# Nanobody mutations against a bacterial Hsp20/alpha crystallin family protein

Target sequence: MARREIEELYWVAGDLATLAGELAIRRPRLASSREWEPRVDLIEEAHRFLLKAELAGVRSEDLSLQYNPENHAVVLRGTRLDGFEDLDPTGVHQLEISAGEFSRSIRLPDASIDPSGIRAQFRNGMLFVMVPKMSRVKVTRTLALNPF

Starting nanobody, numbered sequentially like the target: QVQLVESGGGVVQPGRSLRLSCAASGSISSLGIMGWYRQAPGKQRELVASIYISDGKTNYADSVKGRFTISRDNSKNTMYLQMNSLKPEDTAVYYCYAVDKNFWININGPNDIYWGQGTQVTVSS

Predicted complex (target, then binder):
């Protein structure tokens, strides 16, 4: 199958999934080649950025996290397994949970950062990333590096 | 992978200048940021200056702005820190550092950062 034909098929599948969502009814998710995107909060404090990502059901070994200096961005990538590998279904009646590969790039606001102090924790299906700024004010608390 | 070797440290009087050098070798095409940290006795390590490899953007800690200048010579794979108007508060071990273009953030521990072994700068009358 030619690449253009594959791309056209993915466009059609995407349009159908969008239309089903707009009808605001329970619907099976159509097969899609699109990566899903985790929901993300990005908070700025005087001395750091805090990023929180919703990754329920993702195993820590299936999650990768980068800082890209060229784009000044934090990049999340990975895979959420759907848990259907051992099933032999005869029907799908509800399928709302996104699974498969995910990717998200979050550009940080303009501020110089301290790469050596970047820390991440993954717990209870939530990823927490703390990105310290280059110091502009004297910091009197060392626990400011771990908000969680 | 990448080795960093600092030079140029020493003992100087307040108001004088020093120039630190950091020679990089190995897989240097993978680097995204280079810069300098310093650590005074009993203090936390402080990021002093950095330079982004792709566009040459430079960043400085407020404590050194206007006095320190970071620069890079691509032909020699060497980074410099020109330190002017030195103060006793600048006394520290200065470390060259580097990180890759695609800097991996470890979820359960410290990140992989290339460090030099450090060079002592002492400013005293």
């Amino acid at each position: 199958m030619a690449r253009r034909e594959i791309e056209e098929l993915y466009w059609v599948a995407g349009d159908l999934a969008t239309l089903a969502g707009e009808l605001a009814i329970r619907r099976p998710r159509l097969a899609s080649s699109r990566e899903w995107e985790p929901r993300v909060d990005l908070i700025e404090e005087a001395h750091r950025f805090l990023l929180k990502a919703e990754l329920a059901g993702v195993r820590s070994e299936d999650l990768s996290l980068q800082y890209n200096p060229e784009n000044h961005a934090v990049v999340l990538r990975g895979t959420r397994l759907d848990g259907f590998e051992d099933l032999d279904p005869t029907g799908v009646h509800q399928l709302e949970i996104s699974a498969g590969e995910f990717s998200r790039s979050i550009r940080l606001p303009d501020a110089s950062i301290d790469p050596s102090g970047i820390r991440a924790q993954f717990r209870n299906g939530m990823l927490f990333v703390m990105v310290p700024k280059m110091s502009r004010v004297k910091v009197t608390r060392t626990l400011a590096l771990n908000p969680f | 992978q990448v080795q960093l070797v600092e030079s140029g440290g020493g003992v100087v009087q307040p108001g004088r200048s020093l120039r630190l050098s950091c020679a990089a070798s190995g897989s240097i095409s993978s680097l995204g940021i280079m810069g300098w940290y310093r650590q005074a006795p009993g203090k936390q390590r402080e990021l002093v200056a950095s330079i982004y490899i792709s566009d040459g953007k430079t960043n400085y800690a407020d404590s050194v702005k206007g006095r320190f200048t970071i620069s890079r010579d691509n032909s020699k794979n060497t980074m410099y820190l020109q330190m002017n108007s030195l103060k006793p508060e600048d006394t520290a071990v200065y470390y060259c550092y580097a990180v890759d273009k695609n800097f991996w953030i470890n979820i359960n521990g410290p990140n992989d950062i290339y460090w030099g072994q450090g060079t002592q700068v002492t400013v005293s009358s």

All structures and changes in binding described here are predicted, not measured.

## Asn102→Leu and Phe103→Asn

Problem: How do these neighboring CDR3 mutations affect predicted binding?

Solution: They cause a large predicted loss, with no reliable binding pose. In the parent sequence, Asn102 only grazes the target, while Phe103 pairs its backbone with target Tyr67 and packs against Tyr67 and Ile118. Losing that aromatic packing may matter, but either mutation could be responsible.

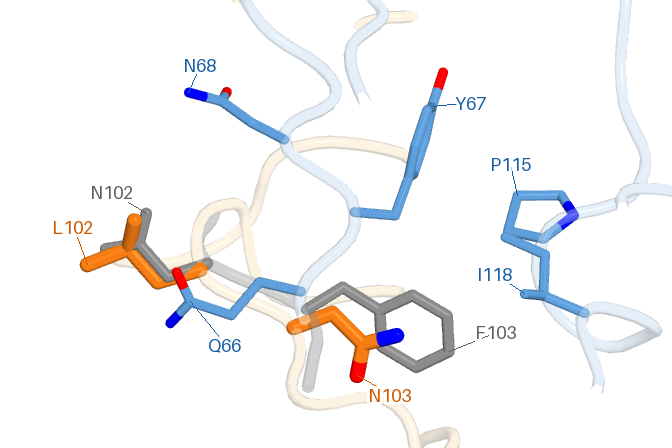
Asn102→Leu and Phe103→Asn near target Gln66, Tyr67 and Ile118, with old side chains gray, new ones orange and target residues blue. Each close-up shows one of several predicted models, with close polar atoms joined by dashes; the description keeps to bonds found in a majority of the models.

## Asn102→Asp

Problem: What does a negative charge do at this CDR3 position?

Solution: Predicted binding is essentially unchanged. Aspartate is similar to asparagine in size and shape, and makes the same faint contact with target Gln66 and Tyr67. The parent sequence stays.

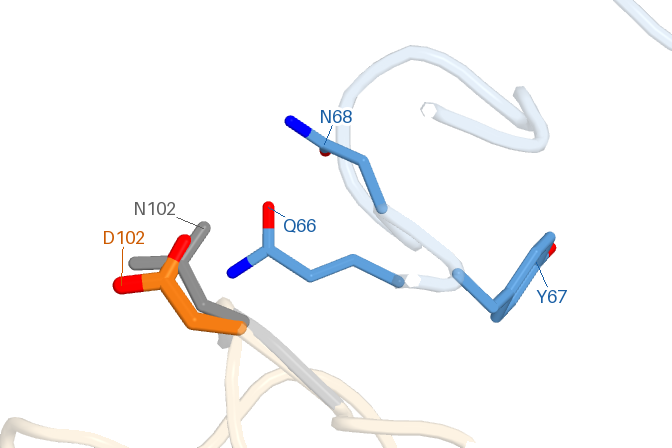
Asn102→Asp beside target Gln66, Tyr67 and Asn68.

## Val99→Ile

Problem: Does an extra carbon in this CDR3 side chain matter?

Solution: Predicted binding is improved. Valine scarcely reaches target Pro115, whereas isoleucine packs against it, probably filling a small gap beside the nonpolar ring. This mutant becomes the parent sequence.

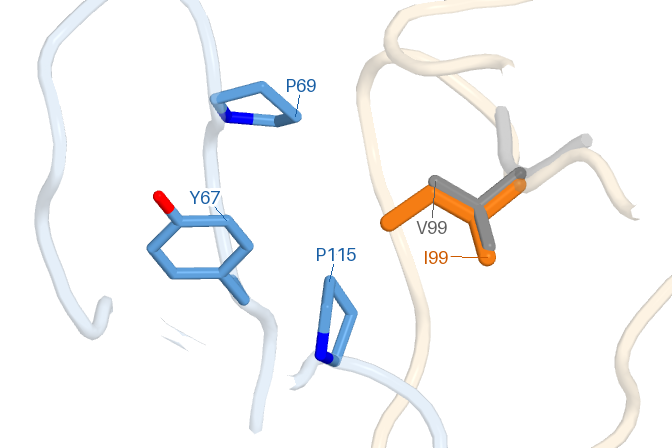
Val99→Ile with target Tyr67, Pro69 and Pro115.

## Gly32→Leu and Asn102→Leu

Problem: How does the nanobody fare with these leucines in CDR1 and CDR3?

Solution: It underperforms badly in silico. Leu32 packs on target Pro69, which glycine only brushed, while Leu102 keeps just a faint contact with target Gln66. The pose shifts: binder Ile33 leaves Pro69, and binder Tyr37 loses its packing on target Asp114 and its hydrogen bond to the Ser116 backbone. One new contact can come at the expense of established ones.

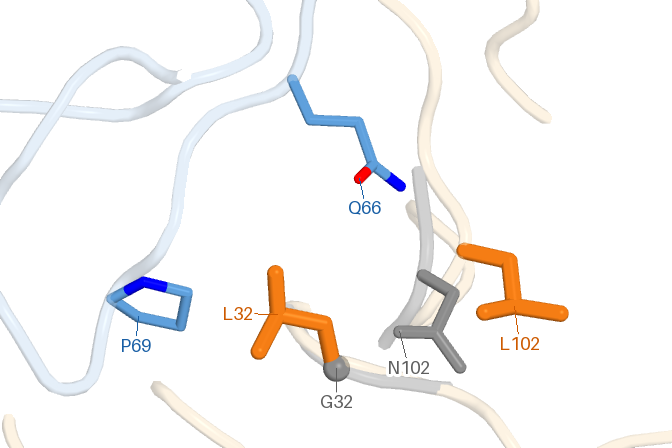
Gly32→Leu and Asn102→Leu near target Gln66 and Pro69, with the old binder overlaid on the new pose.

## Asn111→Lys

Problem: What follows from lengthening and charging this CDR3 residue?

Solution: There is no clear predicted change. Asparagine's hydrogen bond to the target Ile118 backbone gives way to lysine packing on Pro115 and Ser116. The pose shifts, moving binder Ile33 from target Pro69 to Pro115 and costing binder Tyr37 some contacts. Gains and losses appear to cancel, and the mutation is dropped.

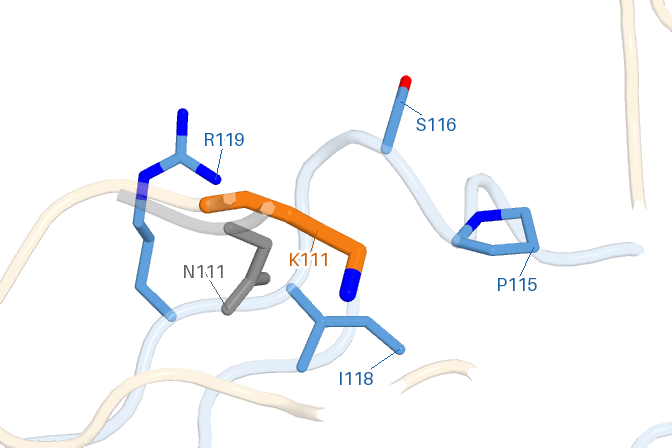
Asn111→Lys with target Pro115, Ser116 and Ile118.

## Asn59→Thr and Lys101→Thr

Problem: What do threonines at these CDR2 and CDR3 positions do?

Solution: Predicted binding holds level. Thr59 still packs on target Ser112 but loses asparagine's hydrogen bond to it and the contact with Met134. Position 101 remains peripheral, and binder Tyr52 loses its hydrogen bond to target Tyr67. These bonds seem dispensable here, but the parent sequence is retained.

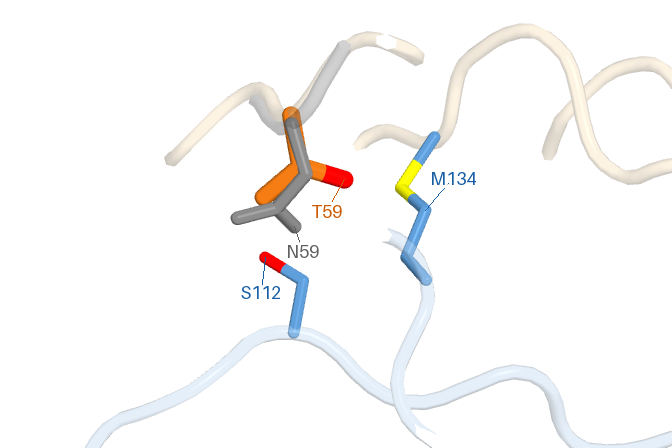
Asn59→Thr beside target Ser112 and Met134.

## Phe103→Leu and Ile107→Leu

Problem: How does leucine compare at these hydrophobic CDR3 positions?

Solution: The result is a predicted loss. Leu103 keeps its backbone pairing with target Tyr67 but trades packing on Ile118 for Pro115. Leu107 stays on target Phe122 and trades Leu63 for Ala120, while binder Asn108 loses its backbone bond to Ala120. New contacts elsewhere, including a salt bridge from binder Asp62 to target Arg136, apparently do not compensate.

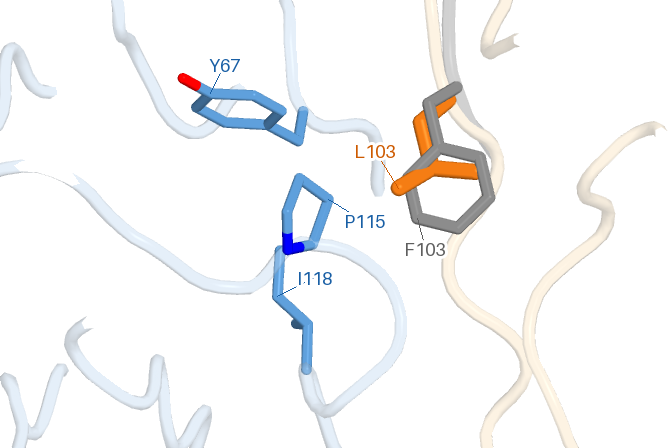
Phe103→Leu with target Tyr67, Pro115 and Ile118.

## Phe103→Val and Ile107→Leu

Problem: What happens when valine at 103 accompanies Leu107?

Solution: Predicted binding is sharply reduced, and no dependable pose emerges. This mutant differs from the previous one only at 103, so valine suits that position less than leucine does. It may be too short to cover target Tyr67 and Ile118 as phenylalanine did.

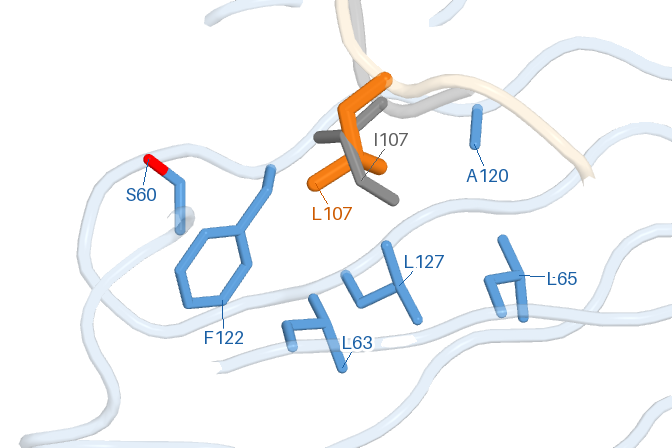
Ile107→Leu near target Leu63, Ala120 and Phe122.

## Ile33→Leu and Ile113→Val

Problem: Do these conservative mutations in CDR1 and CDR3 alter predicted binding?

Solution: The mutant matches the parent sequence in silico and is not kept. Leu33 retains packing on target Pro69 and adds Pro115, while Val113 rests on target Ser116 as isoleucine did. Binder Tyr37 loses its bond to the Ser116 backbone. Both sites seem to tolerate modest changes in shape.

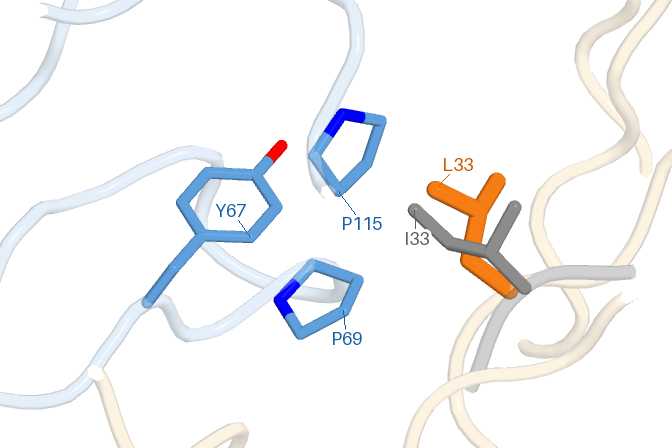
Ile33→Leu with target Tyr67, Pro69 and Pro115.

## Trp104→Phe and Asn106→Asp

Problem: What comes of a smaller ring and an added acid in CDR3?

Solution: Predicted binding is unchanged, so neither mutation is adopted. Phenylalanine packs on target Gln66 just as tryptophan did, suggesting that the larger ring is unnecessary. Asn106 only skimmed target Ala120, and aspartate makes no lasting contact.

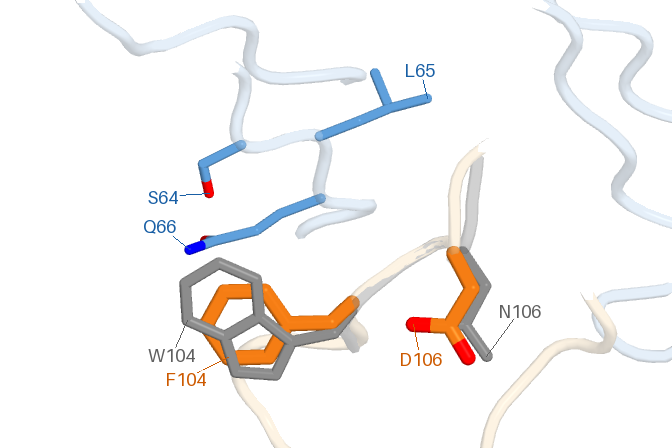
Trp104→Phe and Asn106→Asp, with target Ser64, Leu65 and Gln66.

## Asn106→Lys and Asn108→Asp

Problem: How does this pair of opposite charges in CDR3 perform?

Solution: It gives a predicted gain and becomes the parent sequence. Asp108 preserves the backbone pairing with target Ala120 and replaces a hydrogen bond to the Phe122 backbone with a salt bridge to Arg123. Lys106, like asparagine, hardly meets Ala120. The salt bridge is a plausible cause, although neither mutation is tested alone.

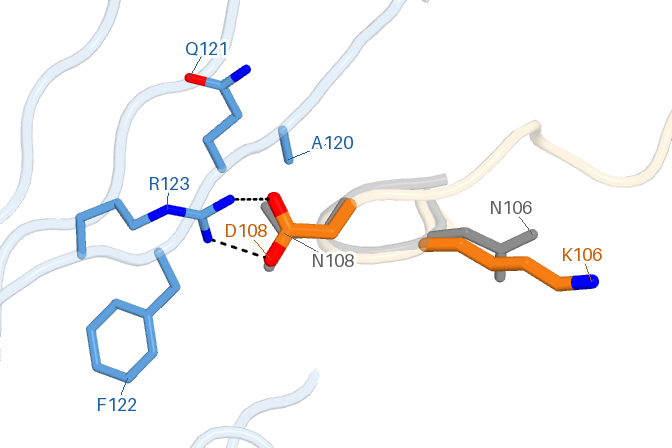
Asn106→Lys and Asn108→Asp near target Ala120, Phe122 and Arg123.

## Gly32→Tyr and Gly109→Asp

Problem: What is the effect of replacing these CDR1 and CDR3 glycines?

Solution: A large predicted loss follows, with no trustworthy pose. Gly32 lay lightly against target Pro69, and Gly109 against target Arg119. Side chains here may crowd the interface or disfavor loop shapes that glycine allows, but the two effects cannot be separated.

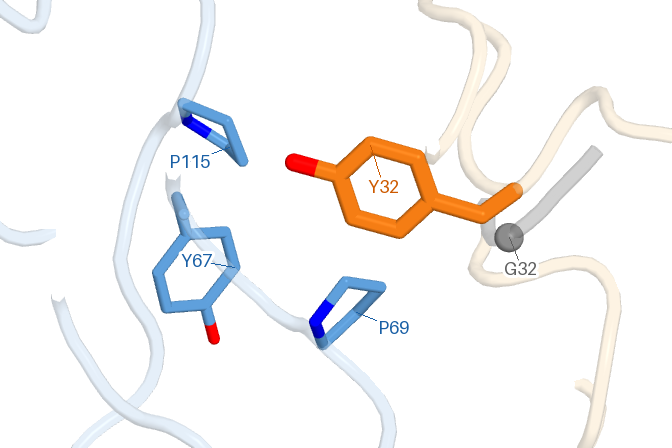
Gly32→Tyr with target Tyr67, Pro69 and Pro115.

## Ser54→Asn and Asp100→Ser

Problem: Do these polar exchanges in CDR2 and CDR3 make a difference?

Solution: Predicted binding stays about the same. The longer Asn54 packs more closely on target Glu70, while Ser100 remains as marginal to target Pro69 as aspartate was. The parent sequence stands.

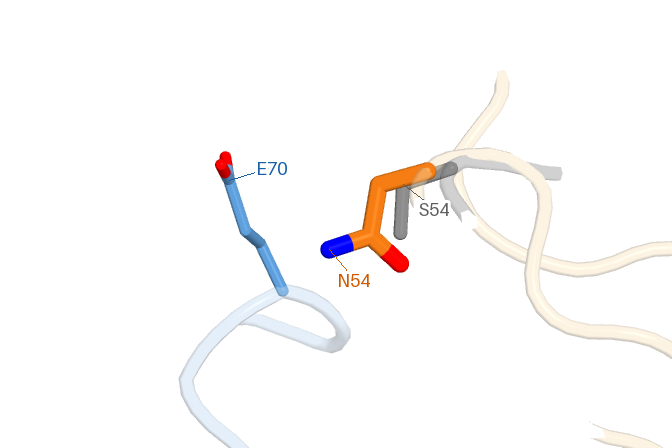
Ser54→Asn beside target Glu70.

## Asp100→Tyr and Ile113→Ala

Problem: What if one CDR3 residue grows while another shrinks?

Solution: The mutant underperforms in silico. Tyr100 gains no real contact with target Pro69, and Ala113 gives up most of isoleucine's packing on target Ser116. Since valine at 113 preserved that packing, alanine may be too small, though the tyrosine could also contribute.

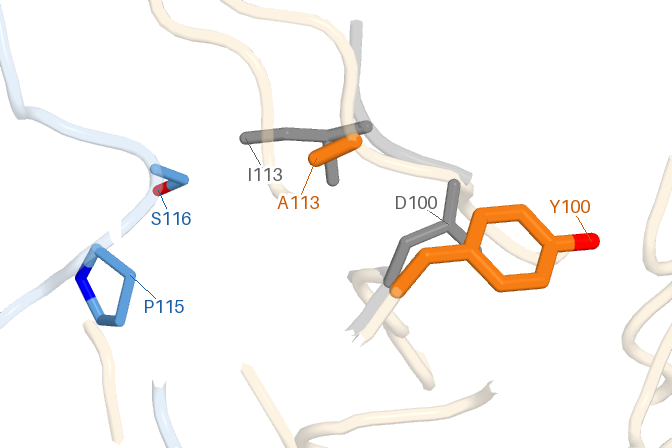
Asp100→Tyr and Ile113→Ala, with target Pro115 and Ser116.

## Trp104→Lys and Lys106→Arg

Problem: How do these basic residues in CDR3 compare with the parent sequence?

Solution: The mutant outperforms it in silico, and both mutations are carried forward. Lys104 only brushes target Leu65 and Gln66, giving up tryptophan's packing on Gln66, and Arg106 remains at the fringe of target Ala120. Binder Asn102 switches from packing on Gln66 to hydrogen bonding with target Asn68. That bond may help, but the mutated residues' own contacts do not explain the gain.

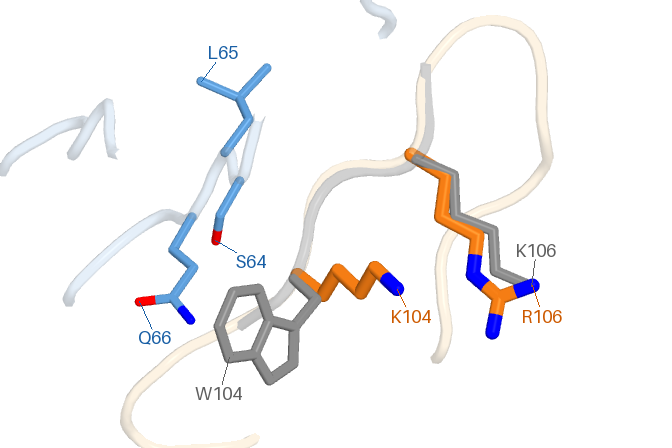
Trp104→Lys and Lys106→Arg, with target Ser64, Leu65 and Gln66.

## Tyr52→Arg and Ser54→Gly

Problem: How does predicted binding respond to these CDR2 mutations?

Solution: It is effectively unchanged, and the pair is set aside. Arg52 still packs on target Pro69 and bonds to its backbone, replacing tyrosine's hydrogen bond to target Tyr67. Gly54 loses contact with target Glu70, while binder Phe103 and Ile113 gain packing on target Pro115, perhaps compensating.

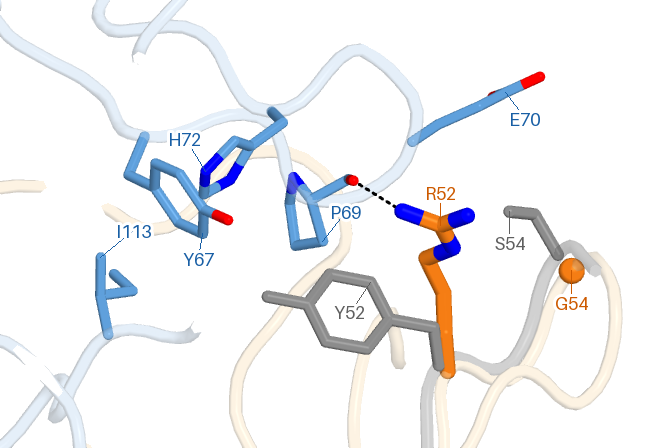
Tyr52→Arg and Ser54→Gly near target Tyr67, Pro69 and Glu70.

## Gly32→Ile and Asn102→Leu

Problem: What do these aliphatic residues in CDR1 and CDR3 bring?

Solution: They bring a large predicted loss. Ile32 packs on target Pro69, but leucine cannot reproduce Asn102's hydrogen bond to target Asn68. Binder Tyr52, Ser54 and Asn59 also lose contacts with target Tyr67, Glu70 and Ser112, respectively. Every mutant with Leu102 or a replacement for Gly32 fares poorly, although neither change is ever tested alone.

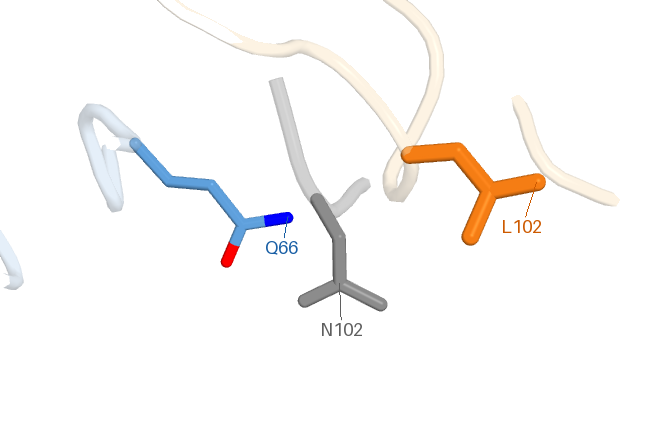
Asn102→Leu beside target Gln66, with the old binder overlaid on the new pose.

## The best design and what the target favors

The best design combines Val99→Ile, Trp104→Lys, Asn106→Arg and Asn108→Asp. It has a confidently modelled interface and far outperforms the starting nanobody in silico.

Its sequence: QVQLVESGGGVVQPGRSLRLSCAASGSISSLGIMGWYRQAPGKQRELVASIYISDGKTNYADSVKGRFTISRDNSKNTMYLQMNSLKPEDTAVYYCYAIDKNFKIRIDGPNDIYWGQGTQVTVSS

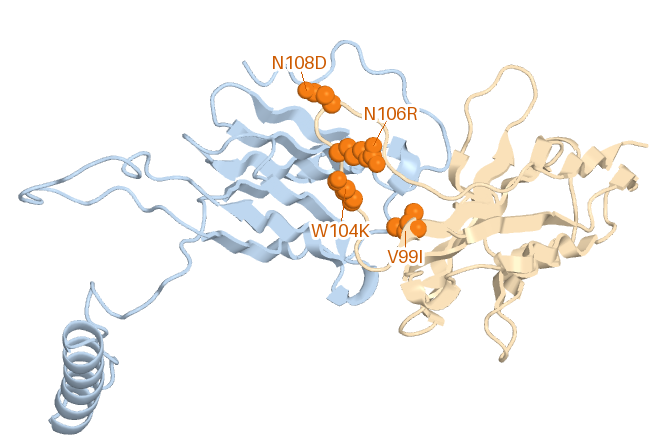
The whole final complex, with the target pale blue, the binder pale orange and side chains that differ from the start as orange spheres.

The predictions favor a CDR3 that pairs its backbone with target strands, through binder Phe103 to Tyr67, Ile105 to Leu65 and Asp108 to Ala120. Hydrophobic side chains support this pairing: Phe103 and Ile105 cover target Tyr67 and Ile118, Ile107 meets target Phe122, and Ile99 reaches target Pro115. In the framework, binder Tyr37 holds target Asp114 and Ser116, though it is never varied.

Around this core, the predictions favor a small polar residue at binder position 102, an acid at 108 facing target Arg123, and isoleucine or valine at 113. Basic residues suit 104 and 106, for unclear reasons, while the CDR2 positions tried are tolerant.

The changes to avoid, all inferred from paired mutations, are shrinking binder Phe103, placing leucine at 102, trimming 113 to alanine, and adding bulk at Gly32 or possibly Gly109.